The starting design is a 63-residue minibinder modelled against a tyrosine-type recombinase/integrase from Streptomyces.

Target: MSKIYDDKRNTPPQQAELRRMIGNERFAPYASKWLTRQRHYAQGSVRAVNQVLNSLVFPALASRRMHSFTSTVVEDFIMSMDERSVGLASQQNAFDILRKILLDARRRGGIVEDPISGVIPPEYIPRKITIPTVDEINALKEVGSAELGVIINLMSGSGLRNGEAYAANTERMVADDVYRITEQIDGVSRKPARLKHRKHGEFRETPMPESVRDSLLRFVKDHGVDANGYLLRTQRSPHWAHTTLQYQWGAAKKRAGITKPLTAYSLRHFFASNCLCSGIPVTDVAEWMGHKDINMTFKIYRHLMPASIGRAAKLLNKGL

Starting design: PREFRRLFSRYDDDERVRYFARLYDDYDNNPDIVYDILFYFLYDDGDDEQKLLARQIIDDLER

Computed backbone of the complex, before any changes:
């Protein structure tokens, strides 16, 4: 009696039938159901995902049964977008959505083997970056607000992101030469938030040059901090937003007479360039800039690293 | 491209979507600043939704 019931329980035919039903479902109905389960997507994001599915994915894959997806099918799909002259950014969006749907079906038993295994994803790499000179950075600090000066110093000198610089705080100056990055201000909502891709309480540390440290202390002396130790605020808000930075940066650029295509983000490019030109290993730069994947730092900045076979041979010979 | 801007204008129901729509509208006046913000979301601080929207805008602008 118990063995017969145990054998029935150890062979769950309801699960096996469910897996066959999932595997037999066509991609378009499956994708639509999958999308309804994404509770974290805003309504506008759901519509944007549907546009990618309808314009790029469904024309090739809508009628394909889930169990028939293989890495070859995925590679052929990527090639079809390339043949249609779809831009790499849109190809990356289509691939990322397809991958999520296929791995969901695999996790639920509808696809047996990993359909993404060994597939090289399409990846958009940004255009060549523009690096500000020291003179341009100094000119911007000279004509800009004291608040903009804090952001310029933290981003160019210590490698903070925009939102991390908005969260500039005296309690984060944890040593004479170390700034601890624990949070950001969300540049849209103006609210404190944990670091992106980090758990609560996670942080990173970055070098704080003496000139950066001194500039922060001068700001505190001249302008004070709020009740929580934050340096930056506006007349109407306790925190900066991206729009605050956009207006301040644009005004400073115009007053400094800078016509070069410099952006506030170029300040992080300057930090990376300064580190790499000074011989700091790219692994340290990636850590300090908060890149989880060292390959990201390498792909963005590899042209700044002096690399040639002839130069490498000379360096290696010194160690022999 | 124009379809992406129309999507934003019809279904703008949170601050992040409206912010991306304003970036698209501001492109002709501030192209370098718009790209800086798009790259910021792509490579530094974007969640999956922000990256999706940033890539759609970039591809549309570069066509």
């Amino acid at each position: 009696m118990s063995k017969i019931y145990d054998d029935k329980r150890n062979t769950p035919p309801q699960q096996a039938e469910l897996r066959r039903m999932i595997g037999n479902e066509r991609f378009a109905p499956y994708a639509s159901k999958w999308l309804t389960r994404q509770r974290h997507y805003a309504q506008g994001s759901v519509r944007a995902v549907n546009q990618v599915l309808n314009s790029l994915v469904f024309p090739a894959l809508a009628s394909r049964r889930m169990h028939s997806f293989t890495s070859t099918v995925v590679e052929d799909f990527i090639m079809s977008m390339d043949e249609r002259s779809v831009g790499l950014a849109s190809q990356q969006n289509a691939f990322d959505i397809l991958r999520k749907i296929l791995l969901d079906a695999r996790r639920r038993g509808g696809i047996v083997e990993d359909p993404i295994s060994g597939v090289i994803p399409p990846e958009y790499i940004p255009r060549k970056i523009t690096i500000p000179t020291v003179d341009e950075i100094n000119a911007l600090k000279e004509v800009g607000s004291a608040e903009l000066g804090v952001i310029i110093n933290l981003m160019s000198g210590s490698g903070l992101r925009n939102g991390e610089a908005y969260a500039a705080n005296t309690e984060r100056m944890v040593a004479d030469d170390v700034y601890r990055i624990t949070e950001q201000i969300d540049g849209v909502s103006r609210k404190p938030a944990r670091l992106k891709h980090r758990k609560h309480g996670e942080f990173r540390e970055t070098p704080m040059p003496e000139s950066v440290r001194d500039s922060l202390l001068r700001f505190v002396k001249d302008h004070g901090v709020d009740a929580n130790g934050y340096l930056l605020r506006t007349q109407r808000s306790p925190h900066w937003a991206h729009t605050t930075l956009q207006y301040q940066w644009g005004a400073a650029k115009k007053r400094a007479g800078i016509t070069k295509p410099l952006t506030a983000y170029s300040l992080r490019h300057f930090f990376a360039s300064n580190c790499l030109c000074s011989g700091i290993p790219v692994t340290d730069v990636a850590e300090w800039m908060g890149h989880k994947d060292i390959n990201m730092t390498f792909k963005i900045y590899r042209h700044l690293m002096p690399a040639s076979i002839g130069r490498a041979a000379k360096l290696l010979n010194k160690g022999l | 491209p124009r379809e992406f801007r129309r999507l934003f204008s019809r279904y703008d129901d949170d601050e992040r979507v409206r912010y991306f729509a304003r970036l698209y509208d501001d492109y002709d006046n501030n192209p370098d600043i718009v790209y800086d913000i798009l790259f910021y979301f792509l490579y530094d601080d974007g969640d999956d939704e922000q990256k999706l929207l940033a890539r759609q805008i970039i591809d549309d602008l570069e066509r």

The binder sits mainly on its third and fourth helices. On helix 3, F39, Y40 and Y43 lie against the target's P126, R161, Y265 and I300, while D44 forms salt bridges with the target's R161 and R268. On helix 4, D48 pairs with the target's K100, and R55 with its D96.

All structures and outcomes here are computed, not measured. Each mutant is built on the best design so far and compared with it, and its changes are carried forward only if it does better.

## Mutant 1: D13E, Y19W, D45E

Binder D13 grazes the target's R47, Y19 rests on its V188 and H242, and D45 on its K196. How would the binder fare with D13E, Y19W and D45E?

Likely on par with the starting design, which stays. E45 keeps the target's K196 and adds a backbone hydrogen bond to H197, while E13 and W19 make no lasting contact. Gains and losses may cancel.

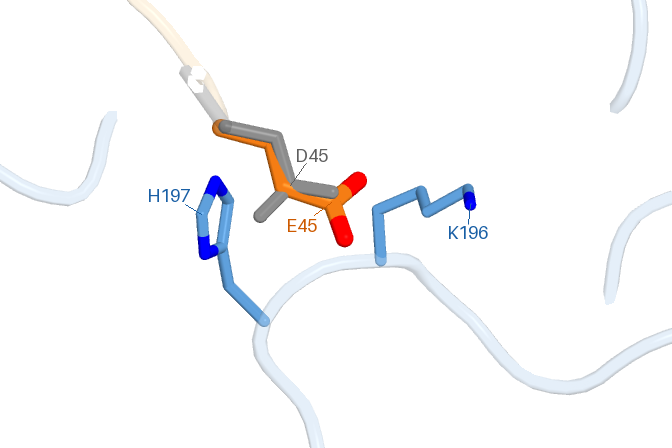
D45E near the target's K196 and H197, with the old binder overlaid on the new pose (old side chain gray, new orange, target blue). Each close-up shows one of several predicted models, with close polar atoms joined by dashes; the text goes by what most predictions agree on, which may be fewer bonds.

## Mutant 2: E15Q, D32M, K51Y

Binder D32, on helix 3, lies against the target's T263, while E15 skims its V188 and S189, and K51 its N93. Is there any binding benefit from E15Q, D32M and K51Y?

None; they are a predicted liability. No reliable pose emerges, so the cause cannot be traced to one change.

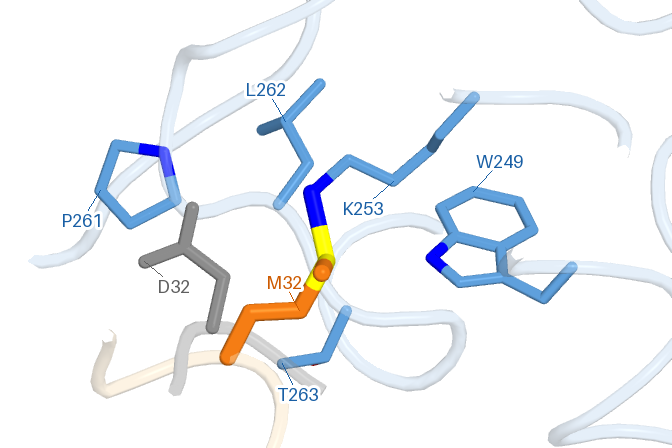
D32M beside the target's P261, L262 and T263.

## Mutant 3: D36Q

Binder D36, on helix 3, hydrogen-bonds to the target's T263 and the backbone of Y265. Could D36Q give a tighter hold?

No, the predicted hold stays similar. The pose shifts, and Q36 bonds to the backbone of the target's K128 and leans on I129. The longer amide seems to trade one set of partners for another.

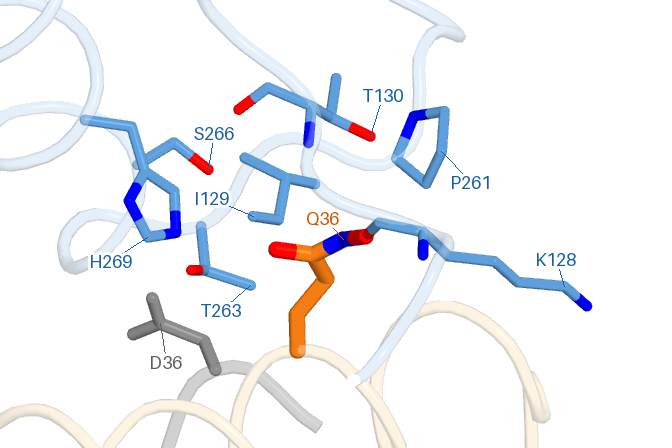
D36Q among the target's K128, I129 and T263.

## Mutant 4: I33W

Binder I33, on helix 3, packs against the target's Q246. What verdict would you give I33W?

Very favourable: predicted binding rises sharply, and W33 is carried forward. It still meets the target's Q246, which now also hydrogen-bonds to binder N30. The broad indole ring probably covers this surface better than isoleucine, outweighing a few contacts lost elsewhere.

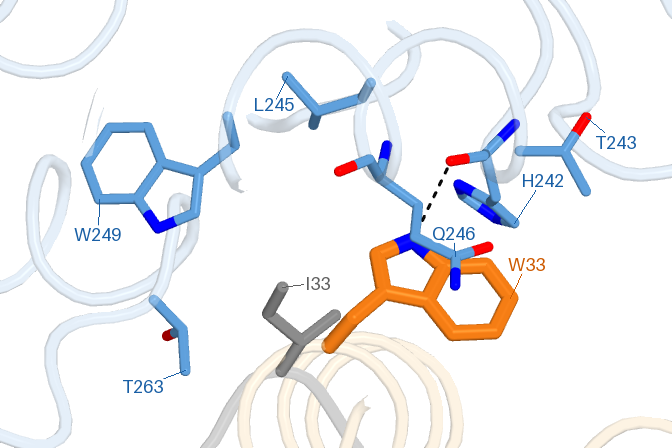
I33W beside the target's H242, Q246 and T263.

## Mutant 5: F8W

Binder F8 sits in a loop, with no lasting target contact. What is the expected effect of F8W?

It is expected to diminish binding. Yet W8 reaches the target's R47, A48 and Q51, and binder D14 gains a salt bridge to that arginine. The added contacts do not explain the decline.

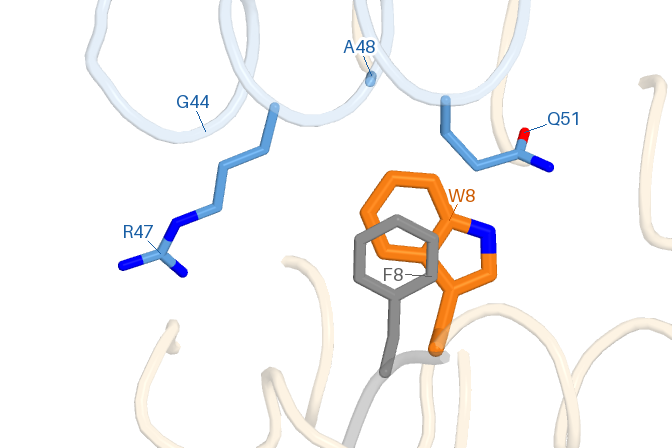
F8W near the target's R47, A48 and Q51.

## Mutant 6: D14E

Binder D14, in the same loop, has no consistent partner on the target. Will D14E let the binder engage more strongly?

No, far less strongly in the prediction. E14 finds no partner either, so direct contacts offer no explanation. Aspartate often stabilises turns, and lengthening it might disturb the loop.

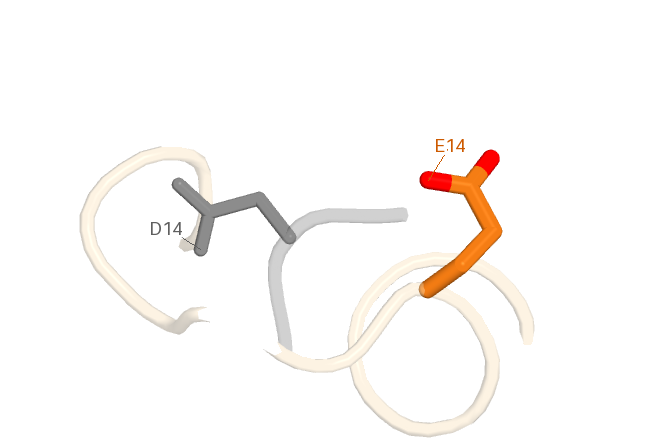
D14E, with the old binder overlaid on the new pose and no target residue close enough to draw.

## Mutant 7: W33Q

Binder W33 rests on the target's Q246. How would the binder fare with W33Q?

Likely worse than the best design so far. Q33 still touches the target's Q246, but the pose shifts and binder R6 comes near the like-charged target R47. Since isoleucine and glutamine both trail tryptophan, a large aromatic surface appears to matter here.

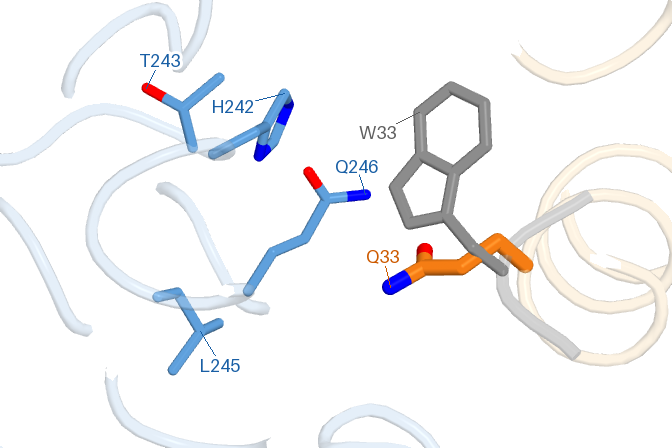
W33Q beside the target's H242 and Q246.

## Mutant 8: Q50D

Binder Q50, on helix 4, makes no persistent target contact. Does Q50D bring any binding benefit?

Yes, a predicted benefit, and D50 is kept. It forms a salt bridge with the target's K196, while binder Y40 and D44 regain contacts with the target's R161. Another acid plausibly suits this basic patch and steadies its neighbours.

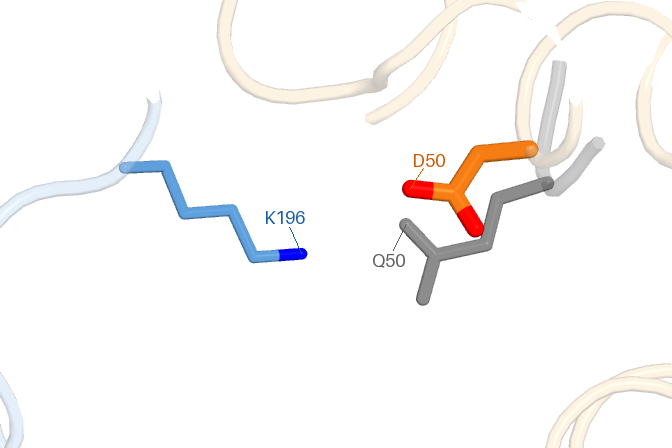
Q50D and the target's K196.

## Mutant 9: R10E

Binder R10 is a loop residue with no regular hold on the target. Could R10E tighten the binder's grip?

No, the modelled grip is looser. E10 also stays clear of the target, leaving the result unexplained by contacts. Reversing the charge may unsettle an already acidic loop.

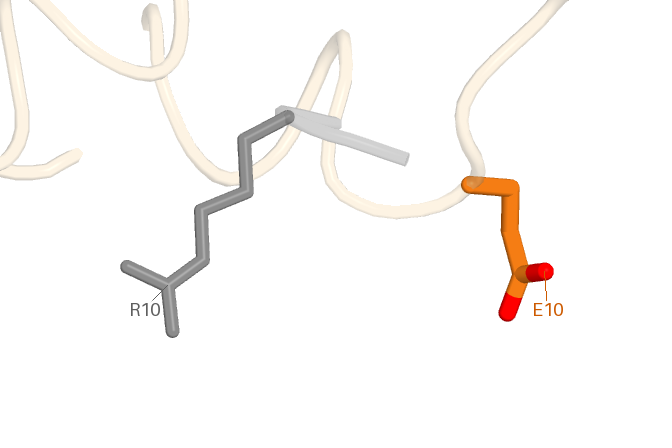
R10E, with the old binder overlaid on the new pose and no target residue within drawing range.

## Mutant 10: D14E

In the best design so far, binder D14 now touches the target's G44 and hydrogen-bonds to its backbone. What is the verdict on D14E in this setting?

Very unfavourable: predicted binding falls steeply. E14 loses that contact, and binder F8, V17 and E49 lose theirs with the target's R47, G44 and Y41, respectively. In this background, the extra methylene seems to unseat the loop.

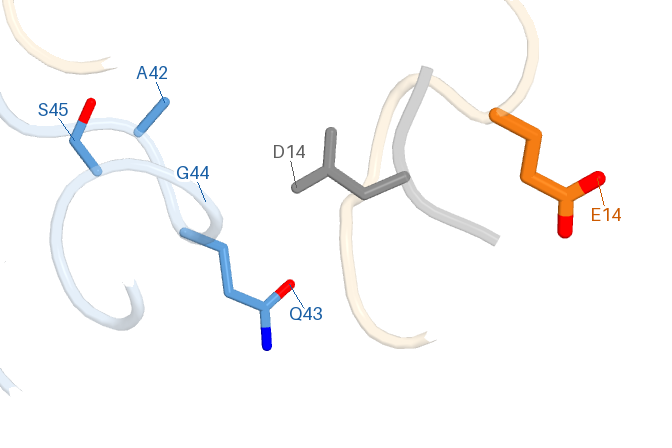
D14E near the target's A42, G44 and S45.

## Mutant 11: D26H, D47Y, D59Q

Binder D26 brushes the target's Q246, D47 brushes its H197, and D59, on helix 4, hydrogen-bonds to its S90. What should we expect from D26H, D47Y and D59Q?

They are expected to diminish binding greatly, and the complex has no dependable pose. Removing three acids may weaken attraction to the target's basic residues, but no single change can be blamed.

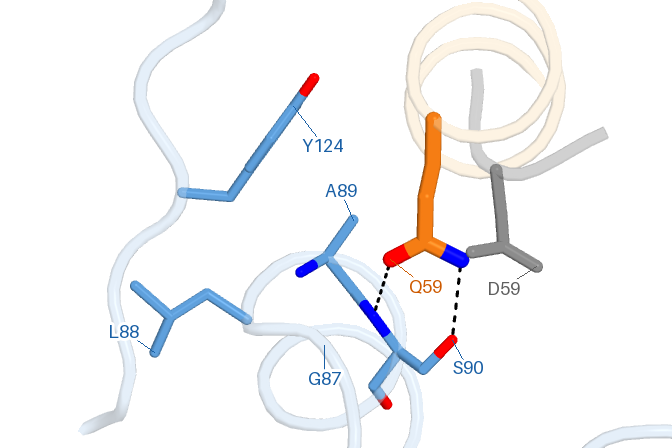
D59Q beside the target's A89, S90 and Y124.

## Mutant 12: D14E, F41Y, Q56M

Binder D14 bonds to the backbone of the target's G44, F41 grazes its K196, and Q56 hydrogen-bonds to its Q51. Will D14E, F41Y and Q56M strengthen engagement?

Yes, the binder is predicted to engage more strongly, and all three are carried forward. E14 keeps the backbone bond and touches the target's A42, binder Y41 still only grazes the lysine, and M56 settles on the target's A48. Methionine suits that small nonpolar site, but the credit cannot be divided. Since D14E alone does badly twice, its effect apparently depends on the accompanying changes.

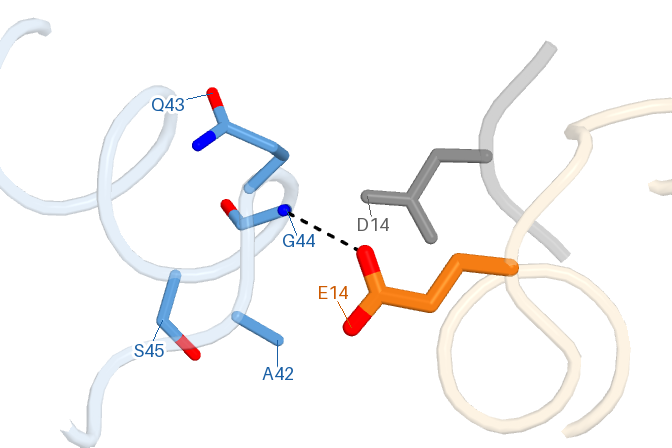
D14E beside the target's A42, Q43 and G44.

## Mutant 13: D44P

Binder D44, ending helix 3, pairs with the target's R161 and R268 and hydrogen-bonds to its H291. How would the binder fare with D44P?

Likely far worse, with no trustworthy pose. Proline removes the carboxylate serving all three partners and may also distort the helix end.

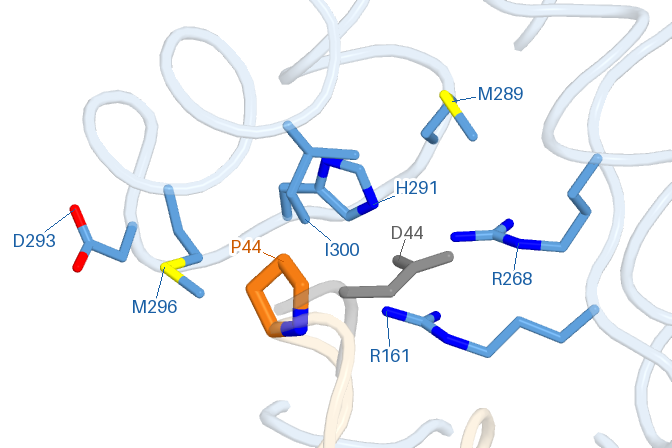
D44P among the target's R161, R268 and H291.

## Mutant 14: F8L, D26E, Y40G

Binder F8 now lies on the target's G44, R47 and A48, D26 hydrogen-bonds to its Q246, and Y40 covers its R161 and Y265. Is any benefit gained from F8L, D26E and Y40G?

None; they are a large predicted liability. L8 loses contact, E26 only skims the target's Q246, and G40 scarcely reaches its Y265. Glycine also destabilises helices, but with all three sites weakened, any could be responsible.

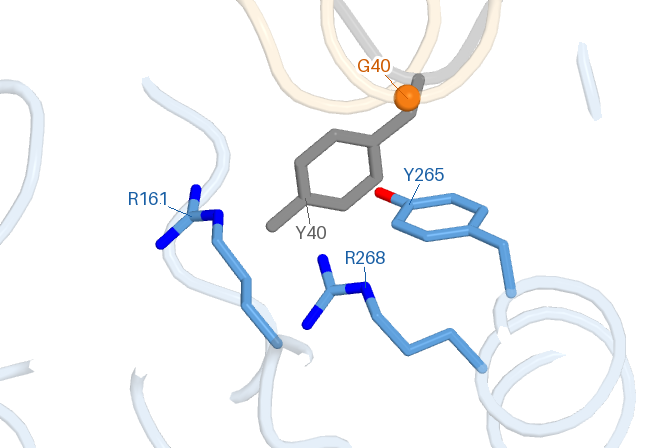
Y40G beside the target's R161, Y265 and R268.

## Mutant 15: R22Y

Binder R22, on helix 2, lightly touches the target's T243. Could R22Y tighten the hold?

No, the computed hold is about the same. Y22 merely brushes the target's T243 and Q246, so this position is probably too peripheral for the swap to matter.

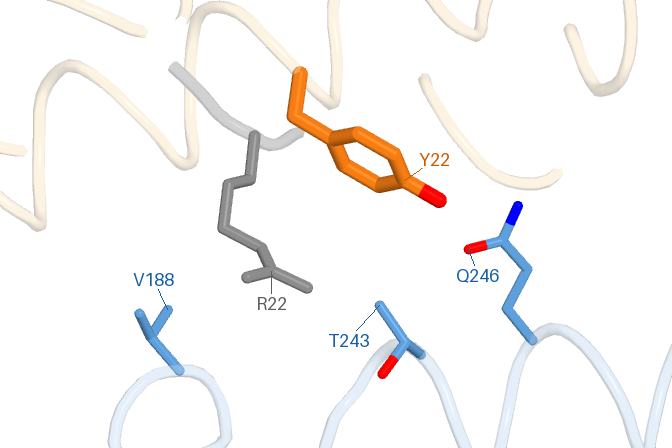
R22Y near the target's V188, T243 and Q246.

## Mutant 16: Y40V, Y43M, E62L

Binder Y40 lies on the target's R161 and Y265, and Y43 on its P126 and I300. Y43 also hydrogen-bonds to the backbone of the target's Y124, another residue with which binder E62 forms a hydrogen bond. What verdict do Y40V, Y43M and E62L earn?

Very unfavourable: predicted binding drops sharply and no convincing pose remains. The loss of two rings and two hydrogen-bonding groups is the likely cause, though their shares are unknown.

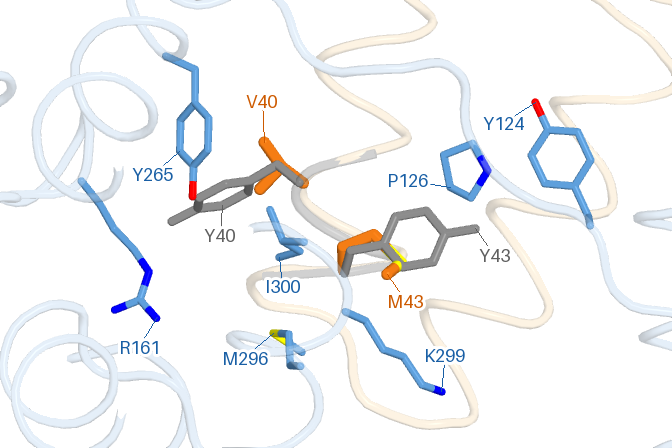
Y43M and Y40V among the target's Y124, P126, R161, Y265 and I300.

## The resulting design

The best design overall is mutant 12, carrying D14E, I33W, F41Y, Q50D and Q56M. It is predicted to bind far better than the start, with a confidently modelled interface.

Final design: PREFRRLFSRYDDEERVRYFARLYDDYDNNPDWVYDILFYYLYDDGDDEDKLLARMIIDDLER

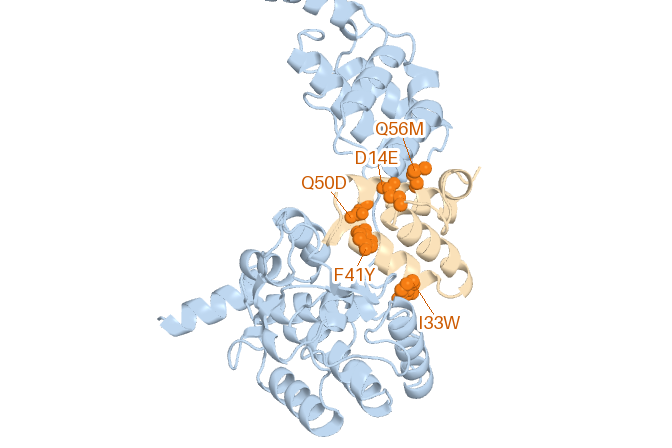
The whole final complex, with the target pale blue, the binder pale orange and the side chains that differ from the start as orange spheres.

The predictions favour a large aromatic at binder position 33, where tryptophan ends up covering the target's H242, Q246 and T263. They also favour acids facing the target's basic patch: D44 for R161 and R268, and D50 for K196. Binder Y40 and Y43 supply central aromatic packing, and D48, R55, D59 and E62 fasten helix 4 through salt bridges and hydrogen bonds, though none of these is tested alone. Binder position 22 accepts tyrosine, and position 36 accepts glutamine with a shift in pose.

The modelled results argue against proline at binder position 44, glutamine at 33, and combinations that strip away the central tyrosines or several acids. The binder's loop from 8 to 14 needs care even where it makes little contact: F8W, R10E and D14E each lower predicted binding on their own, and E14 is favoured only alongside binder Y41 and M56.